Designing an antibody against CzcR, mutation by mutation

CzcR is a helix-turn-helix transcriptional regulator from the Bacillus cereus group, and the sequence used here may represent just one domain. The site is a mostly helical surface, with some loop and strand at its edges.

The target sequence: MNVFDFKVFTYVARLNSISLAAKELHMTQPAITHIINKLEKRYAITLFDRSRQGTILTENGKEFLVGVNRLLMEYEKLEETAFQLKNKSLYKIVLYKLN

The binder is an antibody Fv, starting from these heavy and light chains: VH: QVQLQQSGAELVKPGASVKLSCKASGYNFTKYNIYWVKQRPGQGLEWIGEIDASDGDTNFNEKFKSKATLTVDKSSSTAYMQLSSLTSEDSAVYYCTRMSPYSYWGQGTLVTVSA VL: DIQMTQSPASLSVSVGETVTITCRASENINYFLAWYQQKQGKSPQLLVYAADKLADGVPSRFSGSGSGTQYSLKINSLQSEDFGSYYCQHYQGRSITFGGGTKLEIK

Computed backbone of the complex, before any changes:
Amino acid sequence: MNVFDFKVFTYVARLNSISLAAKELHMTQPAITHIINKLEKRYAITLFDRSRQGTILTENGKEFLVGVNRLLMEYEKLEETAFQLKNKSLYKIVLYKLN
Amino acid sequence: QVQLQQSGAELVKPGASVKLSCKASGYNFTKYNIYWVKQRPGQGLEWIGEIDASDGDTNFNEKFKSKATLTVDKSSSTAYMQLSSLTSEDSAVYYCTRMSPYSYWGQGTLVTVSA
Amino acid sequence: DIQMTQSPASLSVSVGETVTITCRASENINYFLAWYQQKQGKSPQLLVYAADKLADGVPSRFSGSGSGTQYSLKINSLQSEDFGSYYCQHYQGRSITFGGGTKLEIK
């Protein structure tokens, strides 16, 4: 289980479509289906129903989305922090070499 | 310190085209989409479209699909929007923005279409 | 496309009052809703995302709520720096729509 699996969940939830989520994430539909199945098995809940309007969040799926949004926000904060720290290190290296 | 720095104001004639720029810094440019938003004087916000900075794939508000062209230059971390066949209806402030995970907005570019 | 109906269009209120701004979506948007503040001559700034999550640095007197098609932004104990325009915005599906805006003015 990795953080990317939760990102896949939010794309399916927002787009109401495994095929559109696959397009947006540059993935195959079977790969997305596998990730959704893995999440549902791990937490023993049904996150999506199939309907005439596509792949739709269940009521449990809506509550799960609240937690996932929080998780992903903190993960992205960490990613931006790491990016900024890497760039600061590169500037220090360049300055030492020029001096 | 994420920044989106937009190009300066444009004064253009009807029928012309204009190309606006949006230079990103402080984050991994290819990881997030760039969105473009129109605001006419004293009016609300309208979404124009978005571009995936990694591969240039676009998604437009149908209203703007024939008006706007979106591109990116990954080597300079810059997004561009070209507006074609300008009319007075196109006179507005245009914003670029990254909406996720934090919302960052450029300062806006004023486009004035005047005969 | 999903339509967003924002109300009221304008409010004239005093410092210290509590205000509520509402947005109604034409379809279920599943908490994929944000609120923005725009002060005169400035770019919009995010206040709330995912319907009820405050953006970093936003004062706790702001709160978002709602589900399905009905969402609200509440400002408790209004401060002088809170005057300006407010916009809701959905991001459900492939489209983005802003509400018409609410201009919040000093009475």

Residues are numbered sequentially along each chain, not by an antibody numbering scheme. Every structure and outcome here is a prediction, with no binding measurement behind it. The starting antibody cannot be placed on the target with confidence. It serves as the first running best, and each design is made from the running best and compared with it.

1. What does light-chain Q92F do? The design scores above the start and becomes the running best. The antibody now has a credible pose, with this CDR-L3 phenylalanine lying against target R14 and N16. An aromatic ring offers a broad, rigid surface for an arginine side chain to rest on, which may be what the flexible, polar glutamine lacks.

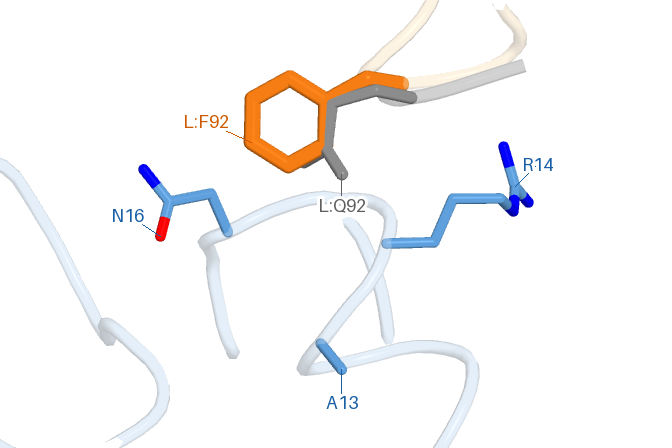
Light-chain Q92F beside target A13, R14 and N16, with the old side chain gray, the new one orange and the target's residues blue. These views use one predicted model apiece and draw its polar contacts as dashes; a bond that most other predictions lack is treated as absent in the text.

2. What happens with light-chain F32Y? It scores below the running best. In CDR-L1, F32 nestles against target A13, R14 and L65, whereas the tyrosine version has no dependable pose. The only addition is a hydroxyl, so this largely nonpolar patch probably lacks either room or a hydrogen-bond partner for it.

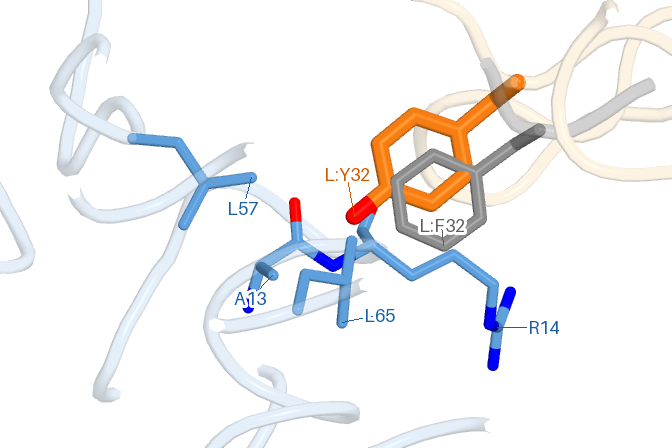
Light-chain F32Y with target A13, R14, L57 and L65.

3. How does light-chain R94I fare? It lands far below the running best, and the pose becomes uncertain. R94 lies against target L20 but also near the like charge of target K23, so a hydrophobic replacement might seem a natural fit. Perhaps arginine's long chain reaches the leucine in a way that short, branched isoleucine cannot, though the contacts do not settle it.

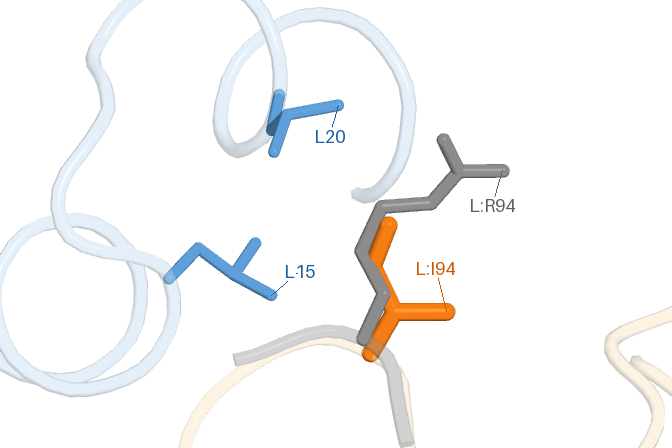
Light-chain R94I near target L15 and L20.

4. Next door, what about light-chain G93R? The score is about level, and glycine stays. The backbone of G93 makes hydrogen bonds with target R14, including one to its backbone, and arginine preserves them without adding a contact. These bonds evidently do not require glycine.

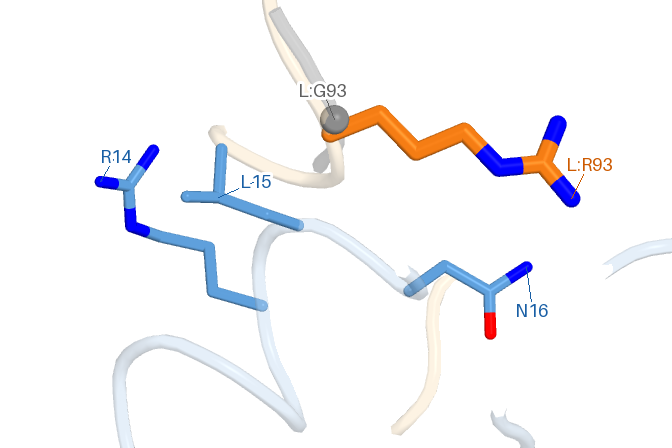
Light-chain G93R with target R14, L15 and N16.

5. And light-chain G93F, at the same position? This design scores far below the running best. The model no longer finds a reliable pose, so the bonds to target R14 cannot be counted on. Since arginine fits, size alone is an unlikely cause. A rigid ring near the backbone may be harder to accommodate than a chain that can bend away.

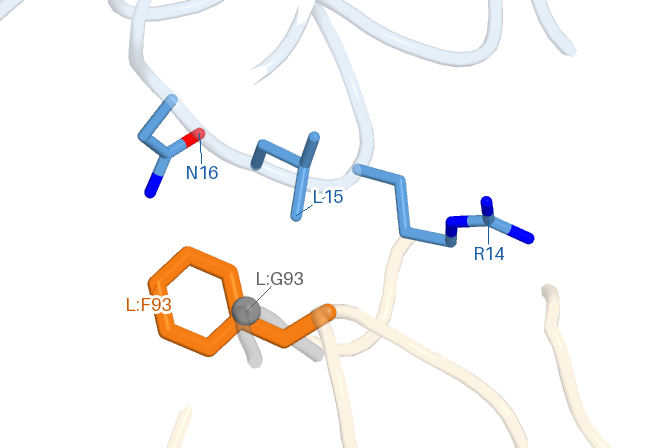
Light-chain G93F with target R14, L15 and N16.

6. What comes of combining heavy-chain Y27H and N33T with light-chain G93L? Together they score below the running best. Light-chain L93 keeps the backbone-to-backbone bond with target R14 and touches target L15, but drops the other bond to R14. Heavy-chain H27 grazes target F83 and Q84, much as tyrosine grazes F83, and position 33 has no consistent contact either way. Elsewhere, heavy-chain K31 and Y32 lose their salt bridge and hydrogen bond to target E76, and heavy-chain D52 loses its hydrogen bond to target H26. Those losses could explain the decline, but cannot be pinned on one mutation.

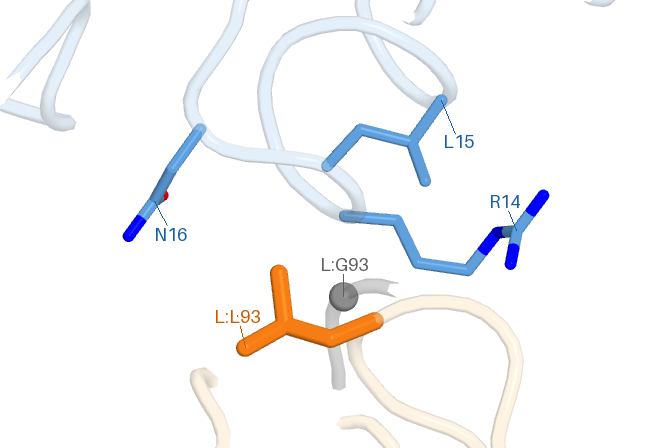
Light-chain G93L with target R14, L15 and N16.

7. What does heavy-chain Y27T do alone? The result falls below the running best, with no trustworthy pose. Y27, in CDR-H1, only brushes target F83, so its contacts do little to explain this. The residue may influence the shape of its loop, and threonine may suit that shape poorly.

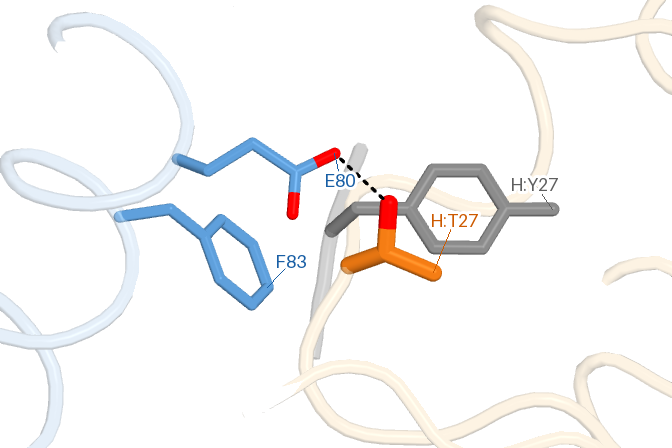
Heavy-chain Y27T near target E80 and F83.

8. How about heavy-chain R98N with light-chain F32Y and F92Q? The trio scores far below the running best and cannot be confidently placed. Asparagine lacks the charge for the salt bridge between heavy-chain R98 and target E80. The light-chain mutations alter both phenylalanines that lie against target R14. Earlier comparisons favor phenylalanine at each position, so the cost of R98N itself is unknown.

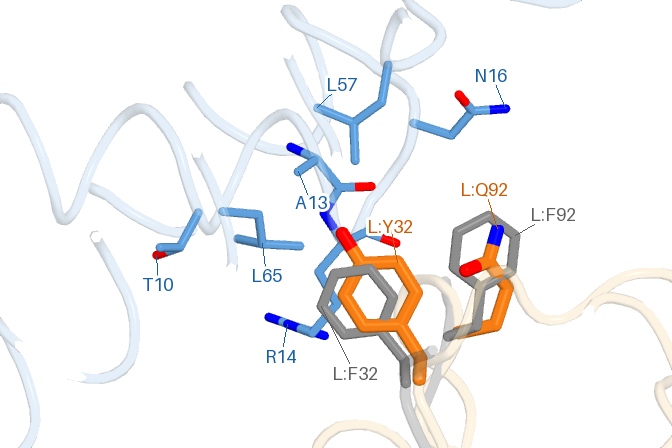
Light-chain F32Y and F92Q, laid onto the earlier design's pose, with target A13, R14, N16 and L65.

9. Where do heavy-chain Y27I and N28Y plus light-chain G93D lead? They finish far below the running best, without a settled pose. Beforehand, heavy-chain N28 rests on target F83, its neighbor Y27 skims the same ring, and light-chain G93 bonds to target R14. Tyrosine might crowd F83, or aspartate might disturb the CDR-L3 backbone, but this design cannot separate the possibilities.

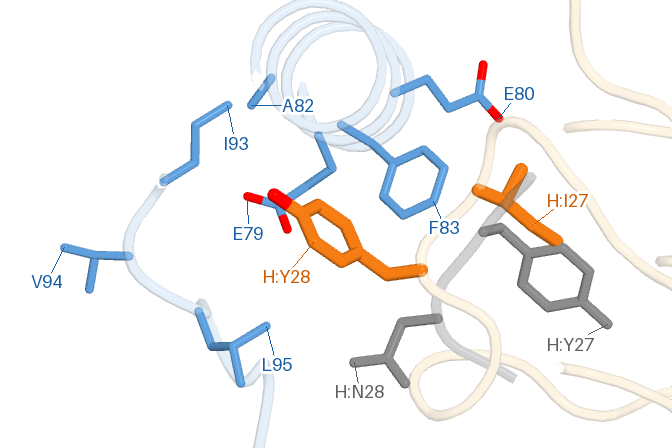
Heavy-chain N28Y and Y27I near target E79, E80 and F83.

10. What is the effect of heavy-chain G26I, N28A and R98N? The score is far below that of the running best, and the pose is unresolved. All three original residues engage the same target helix: G26 through a backbone hydrogen bond to target Q84, N28 against target F83, and R98 through its salt bridge to target E80. Isoleucine restricts the backbone, alanine offers less surface and asparagine removes the charge. Any of these could contribute.

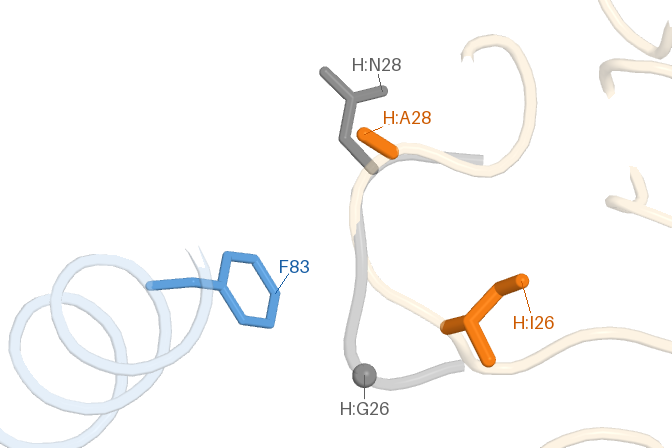
Heavy-chain G26I and N28A near target F83.

11. What about heavy-chain Y104S? It scores below the running best. Y104, in CDR-H3, hydrogen-bonds to target E80, while the serine design has no convincing pose. Both side chains carry a hydroxyl, which suggests that the ring matters, perhaps by holding that group within reach of the glutamate.

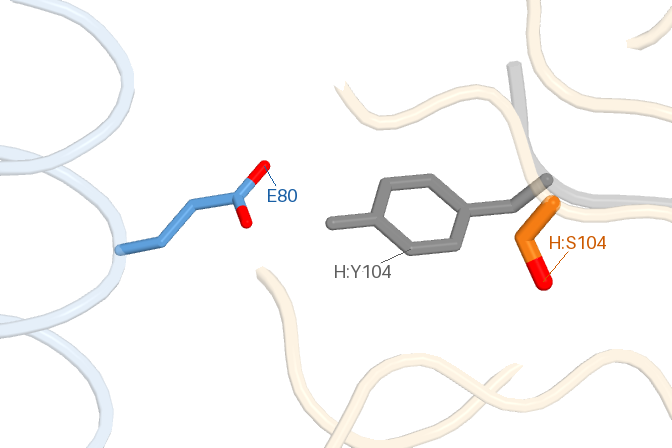
Heavy-chain Y104S with target E80.

12. How do heavy-chain Y27W and light-chain Y49F and Y91F perform together? They roughly tie with the running best and are not kept. Each new ring does what the old one does: heavy-chain W27 brushes target F83, light-chain F49 sits against target M73, and light-chain F91 grazes target R14. Light-chain Y31 also picks up contact with target V66. In this combination, the tyrosine hydroxyls appear dispensable.

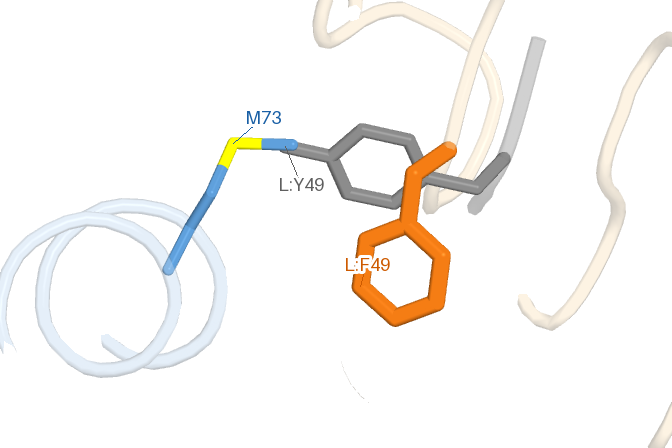
Light-chain Y49F with target M73.

13. What follows from heavy-chain D55I? The score hardly moves, so aspartate remains. Isoleucine turns a glancing CDR-H2 contact with target H26 into closer packing, but heavy-chain D52 loses its hydrogen bond to that histidine. Heavy-chain P101 and Y102 also leave target M73, with Y102 gaining contact with target E80. The gains and losses seem to cancel.

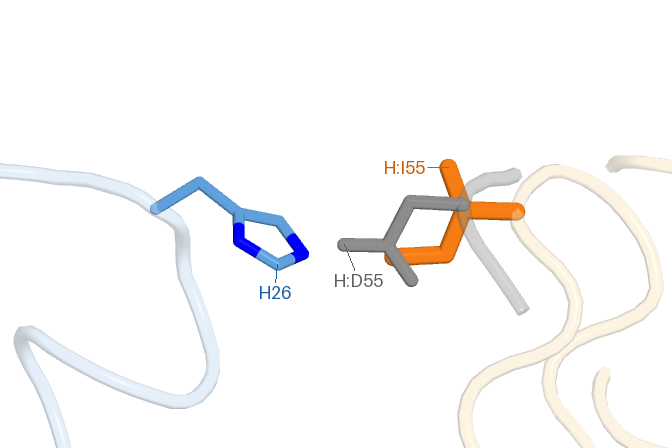
Heavy-chain D55I with target H26.

14. What happens with light-chain K53N? It scores above the running best and takes its place. In CDR-L2, K53 puts a positive charge close to target R70. Neutral asparagine lightly touches target V66, N69 and R70, so relief from repulsion is a likely explanation. Contacts shift more widely too: light-chain Y49 meets target N69, heavy-chain V2 meets target E80, and the backbone of heavy-chain Q1 bonds to target Q84. Meanwhile, heavy-chain P101 loses contact with target M73, and heavy-chain Y102 loses a hydrogen bond to target K77.

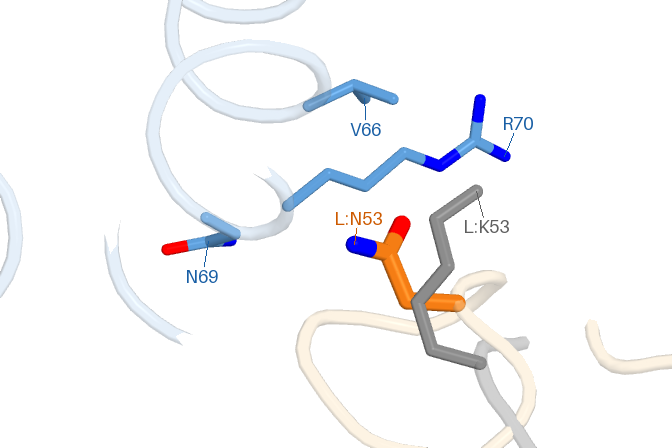
Light-chain K53N with target V66, N69 and R70.

15. What does light-chain N30Q bring? The design scores about the same as the running best and is set aside. Both amides just skim target I56 and L57, so the extra methylene finds little to do there. Heavy-chain P101 regains contact with target M73, with no clear benefit.

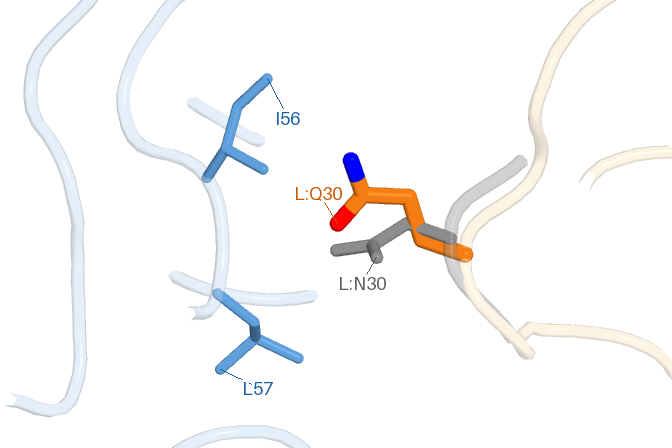
Light-chain N30Q near target I56 and L57.

16. How does heavy-chain Y102L turn out? It comes in above the running best and is carried forward. Tyrosine rests on target M73, whereas leucine lies against target M73, E76 and K77. The smaller aliphatic side chain may fit better between methionine and the carbon stems of the charged residues. Heavy-chain R98 gains a salt bridge to target E76, and P101 returns to target M73, although heavy-chain Y32 loses its bond to E76. Light-chain Y49 trades its M73 contact for a hydrogen bond to the backbone of target N69.

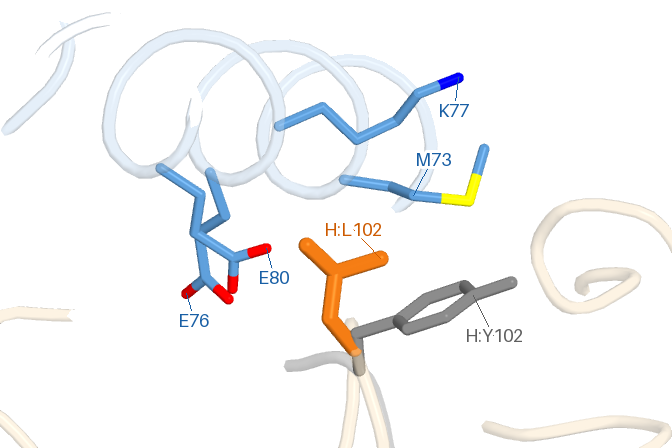
Heavy-chain Y102L with target M73, E76, K77 and E80.

17. What do heavy-chain Y27N and light-chain Y49F and D52E do together? The combination scores above the running best and replaces it. Light-chain D52 only grazes target V66, but the longer glutamate settles against it and forms a salt bridge with target K62. Light-chain F49 stays against target N69 while giving up the hydrogen bond. Heavy-chain N27 still brushes target F83, though no longer E80, and heavy-chain Y32 recovers its bond to target E76. The new salt bridge is a plausible contributor, but no design tests D52E alone.

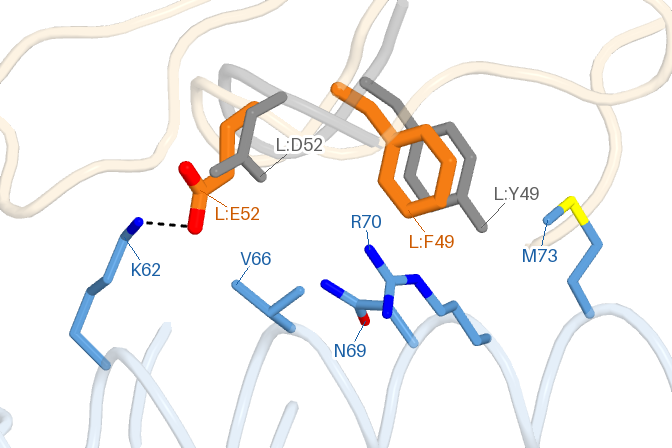
Light-chain Y49F and D52E with target K62, V66, N69, R70 and M73.

That last design is the best overall, scoring far above the start with a confidently predicted interface. It carries heavy-chain Y27N and Y102L, and light-chain Y49F, D52E, K53N and Q92F.

Its sequences are: VH: QVQLQQSGAELVKPGASVKLSCKASGNNFTKYNIYWVKQRPGQGLEWIGEIDASDGDTNFNEKFKSKATLTVDKSSSTAYMQLSSLTSEDSAVYYCTRMSPLSYWGQGTLVTVSA VL: DIQMTQSPASLSVSVGETVTITCRASENINYFLAWYQQKQGKSPQLLVFAAENLADGVPSRFSGSGSGTQYSLKINSLQSEDFGSYYCQHYFGRSITFGGGTKLEIK

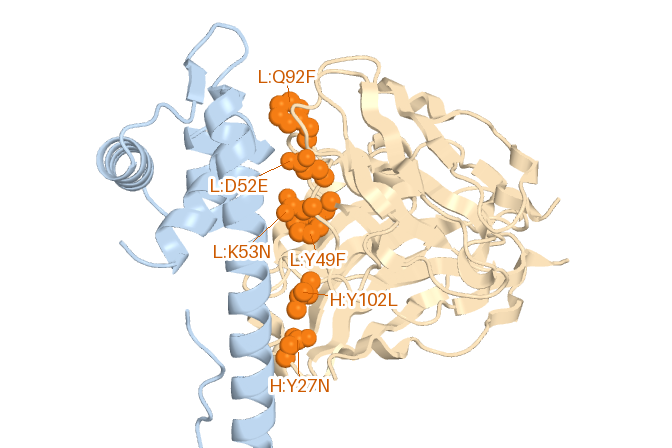
The whole final complex, with the target pale blue, the binder pale orange and side chains that differ from the start as orange spheres.

So what does CzcR want from a binder? Around target R14, the predictions favor phenylalanines at light-chain 32 and 92, an unobstructed backbone at 93, and arginine at 94 against target L20. Beside target V66, N69 and R70, they favor neutral asparagine at light-chain 53, which hydrogen-bonds to target V66 and N69 in the best design. That design also pairs light-chain E52 and D56 with target K62 and K77.

Farther along that helix, the predictions favor leucine at heavy-chain 102 against target M73, and tyrosine at 104 reaching target E80. The acidic target residues E76, E79 and E80 are met by the positive charges of heavy-chain R98 and K31 and a hydrogen bond from Y32. Heavy-chain N28 and G26 contact target F83 and Q84. None of these five heavy-chain residues is tested singly.

The predictions argue against lysine beside target R70, tyrosine at light-chain 32, phenylalanine at light-chain 93, isoleucine at light-chain 94, threonine at heavy-chain 27 and serine at heavy-chain 104. Changes at the lightly touching light-chain 30 and heavy-chain 55 bring no clear predicted gain.